Fitting a helical minibinder to a plant lipid transfer family protein

This site posed a problem of hydrophobic fit: a binder had to cover leucine, isoleucine and valine side chains spread over several helices while accommodating the charged and polar groups around them. The target was a bifunctional inhibitor/plant lipid transfer protein/seed storage helical domain-containing protein from Mesangiospermae.

Target sequence: MKMMMRGIMGWMVVMMMMMSYGVEVASAQLSNAQCHEERRIGLNACKPVLIGMPPSAACCQRVRVTHVQCVCQAITPKLAAYIDLKRAIPLIQGCGRRVPRHFKCGSITTP

Starting 63-residue minibinder: DPEESEAGREFLRDARELLRERIRERLRRNPEGLSEEDIRRLRRGLSDLIAMNLLAAAQQQQQ

Predicted starting complex, target first:
């Protein structure tokens, strides 16, 4: 039974180190969960666009602060089929966020 | 790639749910249903909503 006491102590130290690393990673870079939440907040802020209203100030604020990495990772080929670039680029630039030419974002590339 | 598909699937699900909520609200106020023009406008609005929230490109030199 003497070996069980030493194995338990080593295992607890490994567990504590694993917990510390998890916290550090979350603070250094946006996680998938943080990106999902960021996309959700933007989607709800821009909801009036769904019925043809122009983007509100709150919608545009979210468009300006949303991390490009978080939105581009969501643009699959299936989702890209919903996007009309001729309509989308002026709407986004009207909110004050620049859309570069030849910018690759997931499955789309801007002209 | 399941991880890439998962992010897109989650977003599309959330956007479609907002559309469903809007349609339910419209039908409560106007039980006669949606016209062809209403459907076209909602489809366009969904496209714009998705684009606004997913094609928000930041200039990488500015950010």
């Amino acid at each position: 039974m003497k070996m069980m006491m030493r194995g338990i102590m080593g295992w607890m130290v490994v567990m504590m180190m694993m917990m510390s690393y998890g916290v550090e990673v979350a603070s250094a870079q946006l996680s998938n969960a943080q990106c999902h939440e960021e996309r959700r907040i933007g989607l709800n802020a821009c909801k009036p666009v769904l019925i043809g209203m122009p983007p509100s100030a709150a919608c545009c604020q979210r468009v300006r602060v949303t991390h490009v990495q978080c939105v581009c990772q969501a643009i699959t080929p299936k989702l890209a089929a919903y996007i009309d670039l001729k309509r989308a680029i002026p709407l986004i630039q009207g909110c004050g966020r620049r859309v570069p030419r030849h910018f690759k974002c997931g499955s789309i590339t801007t002209p | 790639d399941p991880e890439e598909s998962e992010a897109g699937r989650e977003f599309l699900r959330d956007a479609r749910e907002l559309l469903r909520e809007r349609i339910r609200e419209r039908l409560r106020r106007n039980p006669e249903g949606l016209s062809e023009e209403d459907i076209r406008r909602l489809r366009r609005g969904l496209s714009d909503l998705i684009a606004m929230n997913l094609l928000a490109a930041a200039q990488q030199q500015q950010q």

Every structure and binding effect described here was predicted by computer, and none was measured.

The binder's first helix laid Phe11, Ala15 and Leu18 against target Leu43. Its second helix supplied a largely hydrophobic stretch from Leu46 to Ala56. Each mutant was built on the best sequence so far, called the working design, and compared with it.

Isoleucine in place of Leu42 left predicted binding essentially unchanged. Either isomer only grazed target Leu50, which probably made its shape unimportant. Leucine was retained.

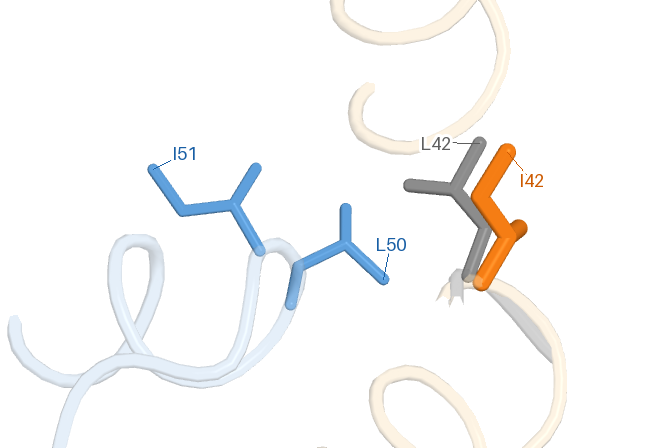
Isoleucine (orange) in place of binder Leu42 (gray), with target Leu50 and Ile51 in blue. These views use one predicted model apiece and draw its polar contacts as dashes; the text counts only contacts that most of the models share.

Arginine in place of Met52 appeared to impair binding in the model. Methionine had rested against target Pro55, Leu91 and Ile92. Arginine reached target Cys59 and Val63 and hydrogen-bonded to the Leu91 backbone, but lost Ile92. The new bond probably could not repay the cost of putting a charge among nonpolar groups.

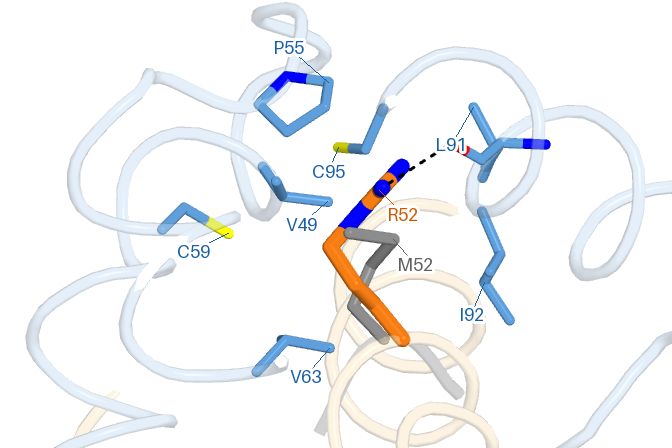
Arginine in place of Met52, with target Pro55, Cys59, Val63, Leu91 and Ile92.

Tryptophan in place of Ala7, together with phenylalanine in place of Asp48, seemed to hurt predicted binding badly. Alanine had sat against target Gln73 and Ala74, and aspartate had formed a salt bridge with target Arg87. The mutant could not be placed reliably on the target, so crowding and loss of the salt bridge remained only possible explanations.

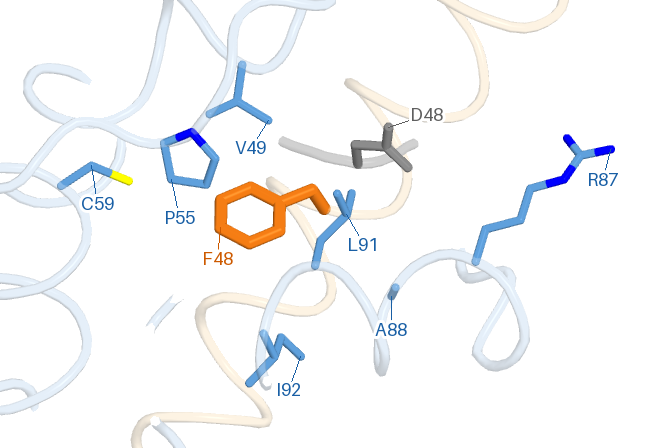
Phenylalanine in place of Asp48, with target Arg87, Ala88 and Leu91.

The binder with glycine in place of Ala56 was expected to bind far more avidly than the working design. Alanine had pressed on target Val63, whereas glycine scarcely reached Val63 or Ile92, and binder Gln59 lost contact with target Arg98 and Pro100. Glycine usually destabilizes a helix, but removing a methyl group may have let this one seat more comfortably. This mutant became the working design.

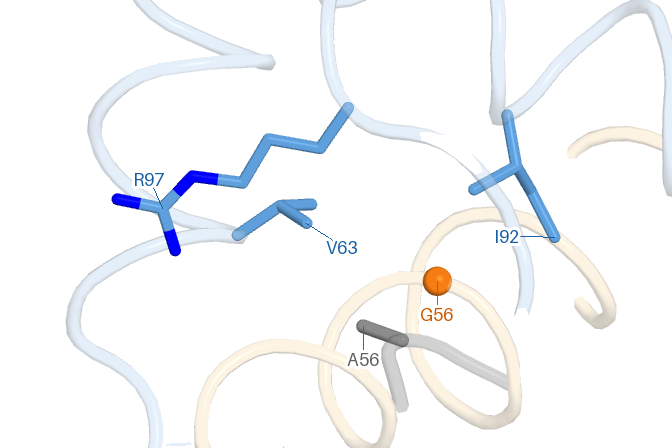
Glycine in place of Ala56, with target Val63, Ile92 and Arg97.

With isoleucine in place of Leu18, computed affinity rose. Both side chains lay against target Leu43 and Lys47, while target Leu50 gained contact with binder Arg22 and lost it with binder Leu49. These small shifts did not clearly explain the gain. The mutation was carried forward alongside Gly56.

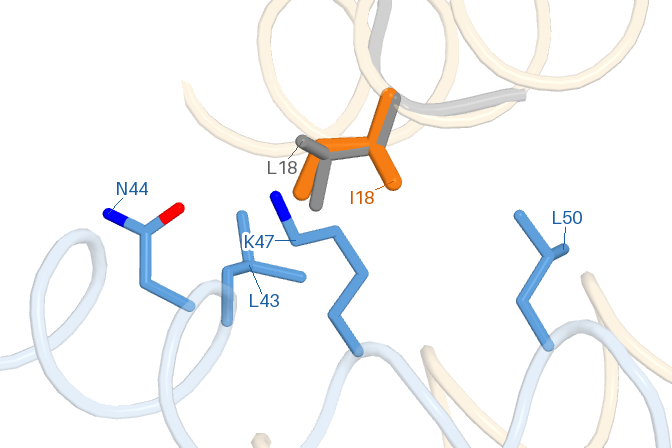
Isoleucine in place of Leu18, with target Leu43, Lys47 and Leu50.

With histidine in place of Asn53, affinity was estimated to be much lower than that of the working design. Asparagine had fitted against target Gly42, Leu43 and Cys46, hydrogen-bonding to the Leu43 backbone. Histidine bonded to the backbone of target Arg39 instead and left Leu43 and Cys46. Its ring apparently could not reproduce the small amide's geometry.

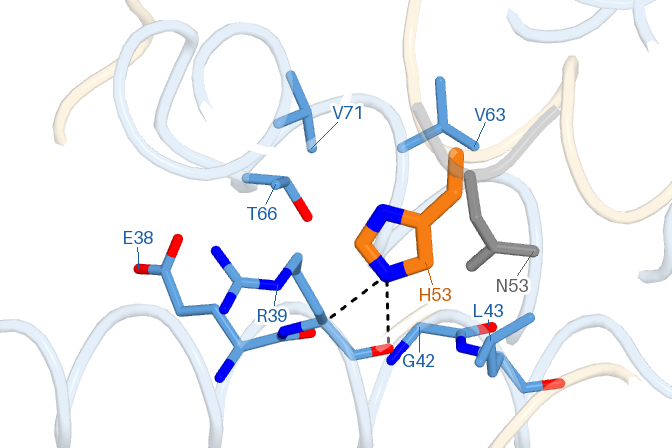
Histidine in place of Asn53, with target Arg39, Gly42, Leu43 and Thr66.

Lysine in place of Arg44, combined with isoleucine in place of Gln61, weakened predicted binding. Lysine preserved the positive charge near target Arg87, so any repulsion presumably remained. Position 61 moved from target Phe103 to Val68, and binder Met52 and Leu54 lost some packing. Neither mutation could be blamed alone.

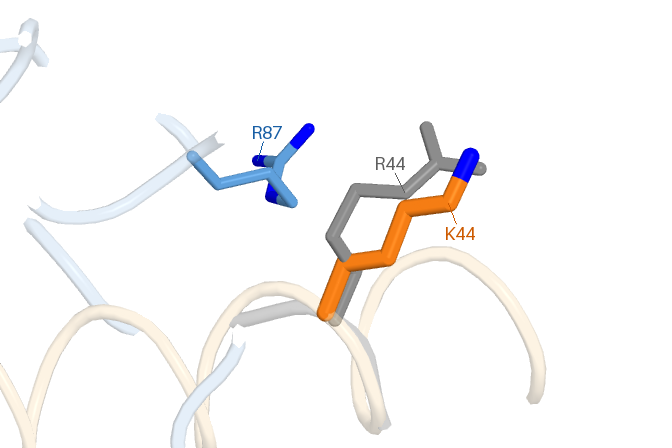
Lysine in place of Arg44, with target Arg87.

Methionine in place of Gly45, with tyrosine in place of Gln60, appeared to impair modelled binding severely. Methionine added packing on target Leu50, Ile51 and Gly52. However, glutamine had hydrogen-bonded to the target backbone at Val63, Arg64 and Thr66, and tyrosine found no lasting partner. That loss may have outweighed the added packing, though the mutations were not tested separately.

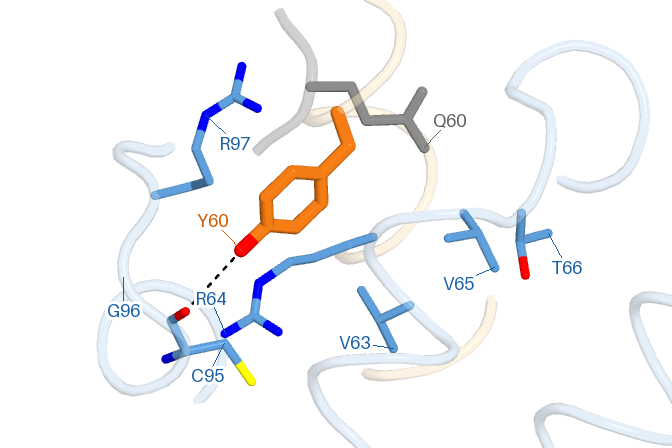
Tyrosine in place of Gln60, with target Val63, Arg64 and Thr66.

Aspartate in place of Leu12 seemed to hurt predicted binding. Leucine's contact with target Tyr82 gave way to a salt bridge with target Lys78 and contact with Leu79. Charged groups must shed water to pair, so the bridge was plausibly worth less than leucine against an aromatic ring.

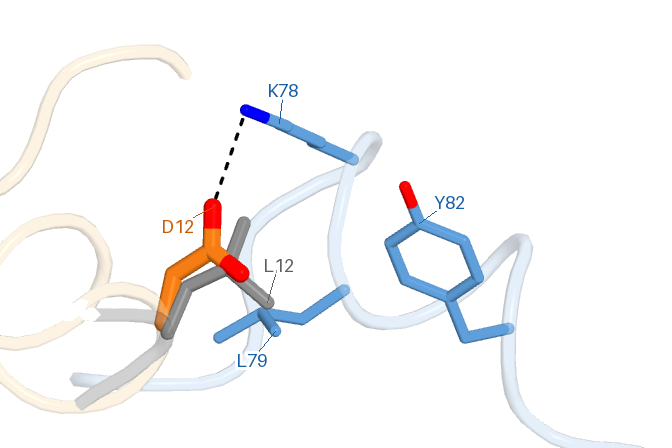
Aspartate in place of Leu12, with target Lys78, Leu79 and Tyr82.

The binder with leucine in place of Ala15 was expected to bind less avidly than the working design. Although larger, leucine made less contact with target Leu43, and binder Leu12 and Arg16 both lost hold of target Tyr82. The extra bulk may have displaced the first helix.

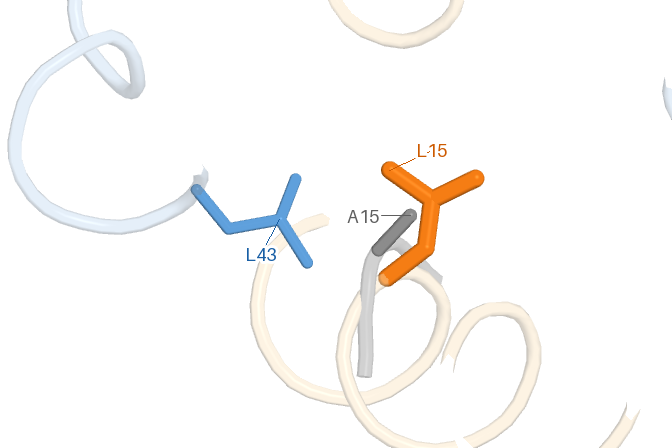
Leucine in place of Ala15, with target Leu43.

With valine in place of Leu42 and leucine in place of Gly56, computed affinity fell sharply. Valine gave up a marginal contact with target Leu50. The new leucine reached target Val63, Thr66 and Val71, but binder Met52 and Leu54 lost packing. Crowding at position 56 would agree with the earlier preference for glycine over alanine, although valine could have contributed.

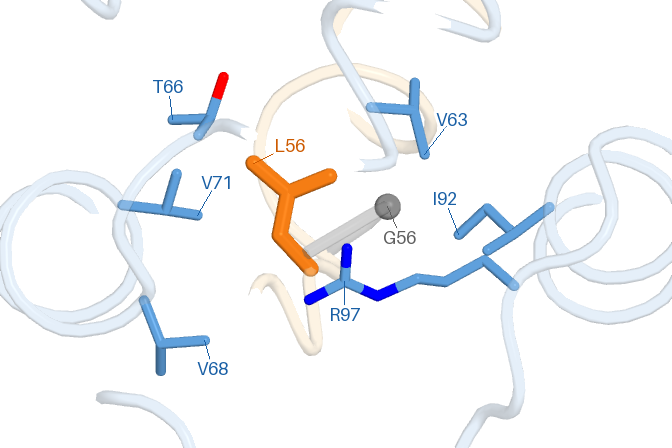
Leucine in place of Gly56, with target Val63, Thr66 and Val71.

With tyrosine in place of Leu54, affinity was estimated to be far below that of the working design. Leucine had nestled among target Val71, Ala74, Ile75 and Leu79. No dependable bound structure emerged for the mutant, so a mismatch between the ring and this aliphatic pocket could only be inferred.

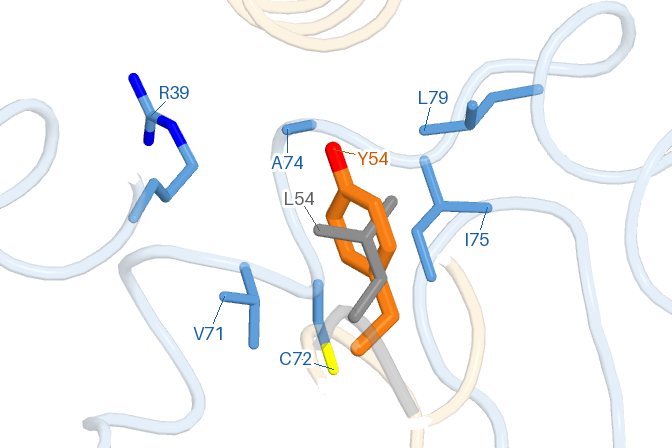
Tyrosine in place of Leu54, with target Val71, Ala74, Ile75 and Leu79.

Isoleucine in place of Ala57 greatly weakened predicted binding. Alanine had touched target Val68, whereas isoleucine met target Val63, Thr66 and Val71, and binder Met52 and Leu54 again lost contacts. Bulk on this part of the helix seemed to come at its neighbours' expense.

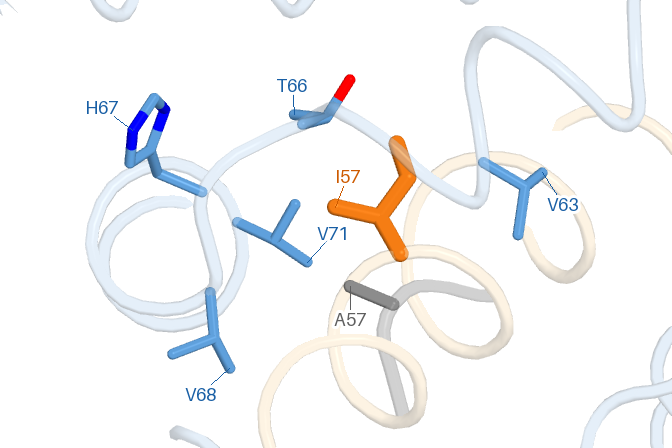
Isoleucine in place of Ala57, with target Val63, Thr66, Val68 and Val71.

Tyrosine in place of Ser47 appeared to have little effect on modelled binding. A hydrogen bond to the backbone of target Tyr82 was exchanged for packing against that residue, perhaps a roughly even trade. The working design kept serine.

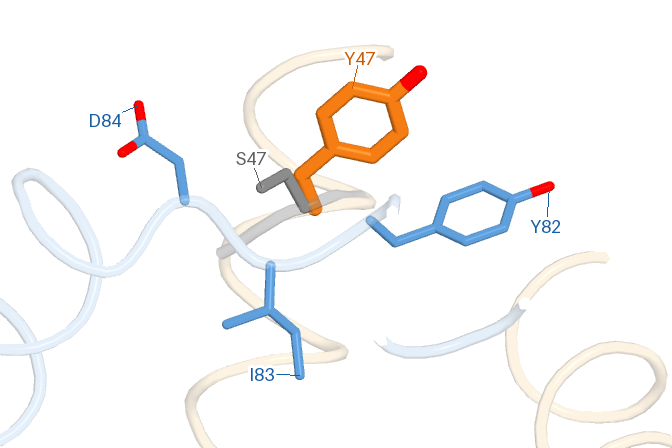
Tyrosine in place of Ser47, with target Tyr82, Ile83 and Asp84.

Methionine in place of Phe11 seemed to hurt predicted binding a great deal. It touched the same target residues, Arg39, Leu43 and Leu79, although binder Met52 lost packing elsewhere. A flexible chain probably filled this space less well than a broad, rigid ring.

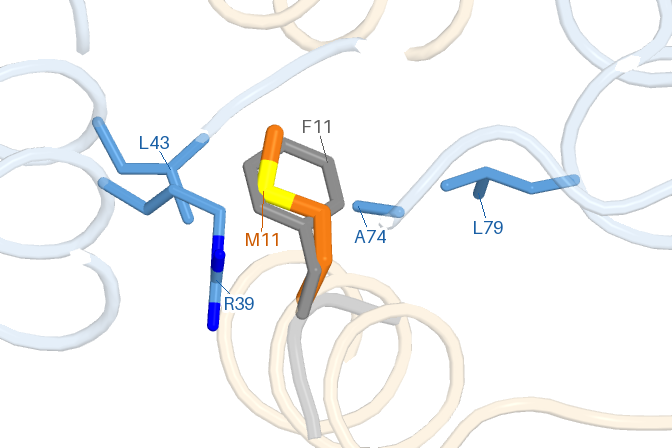
Methionine in place of Phe11, with target Arg39, Leu43 and Leu79.

The binder with phenylalanine in place of Leu54 was expected to bind far less avidly than the working design. The ring kept leucine's partners and added target Ile83, but binder Met52 lost target Cys46, Cys59 and Val63. Since tyrosine had also fared badly here, aromatic size or shape was a likelier cause than the hydroxyl group.

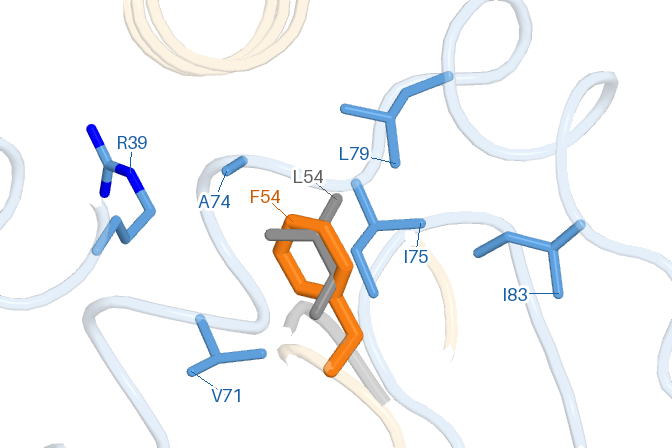
Phenylalanine in place of Leu54, with target Val71, Ala74, Ile75, Leu79 and Ile83.

With arginine in place of Ala7, computed affinity fell. Arginine kept contact with target Gln73 and Ala74 and added a hydrogen bond to the Gln73 backbone. It also met the similarly charged target Arg39, while binder Leu54 lost target Ala74. Crowding would fit both this result and the earlier tryptophan-containing mutant, with repulsion a possible further cost here.

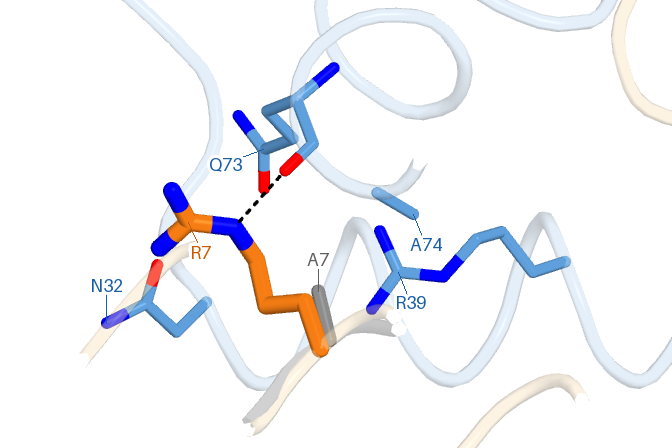
Arginine in place of Ala7, with target Arg39, Gln73 and Ala74.

With threonine in place of Ser5 and serine in place of Gln59, affinity was estimated to be higher than that of the working design. Threonine settled against target Thr76, which serine had only brushed, and hydrogen-bonded to the backbone of target Gln73. Position 59 traded hydrogen bonds to the target backbone at Ile92 and Arg97 for packing on Val99 and Phe103. Either mutation could have supplied the gain, and both were kept.

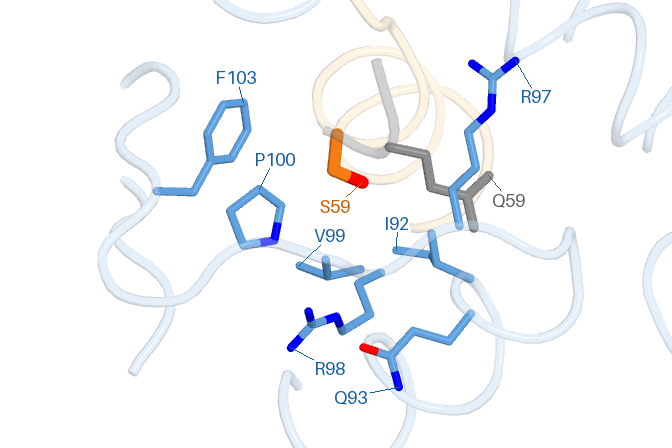
Serine in place of Gln59, with target Ile92, Arg97, Val99 and Phe103.

That mutant was the best design overall. It carried Thr5, Ile18, Gly56 and Ser59, and was predicted to bind far better than the starting binder, with a confidently modelled interface.

Final sequence: DPEETEAGREFLRDAREILRERIRERLRRNPEGLSEEDIRRLRRGLSDLIAMNLLGAASQQQQ

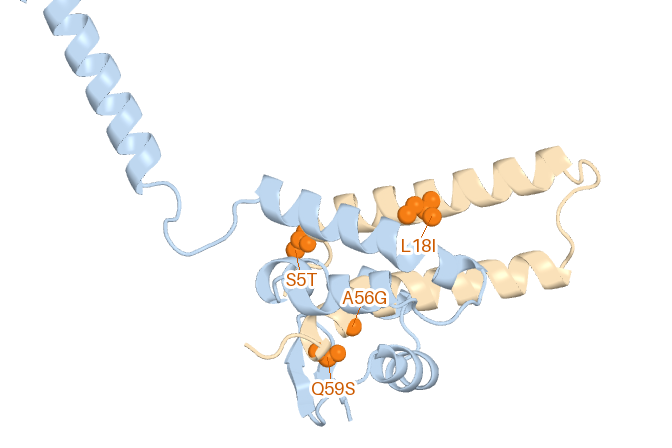
The final complex, with the target in pale blue, the binder in pale orange and the side chains that differ from the start as orange spheres.

The predictions favored a binder anchored by closely fitting side chains: an aromatic ring at position 11, uncharged methionine at 52, asparagine at 53 to bond with the target backbone, and leucine rather than a ring at 54. They preferred leucine to aspartate at 12 and isoleucine to leucine at 18, while positions 42 and 47 tolerated the single substitutions tried. Toward the ends of the chain they favored Thr5 and Ser59 as a pair, and the case for keeping Asp48 and Gln60 likewise rested only on double mutants.

Around the anchors, the predictions favored small residues, with alanine at 7, 15 and 57 and above all glycine at 56. They argued against charges in hydrophobic positions and against added bulk that gained contacts of its own while loosening those of binder Met52 and Leu54.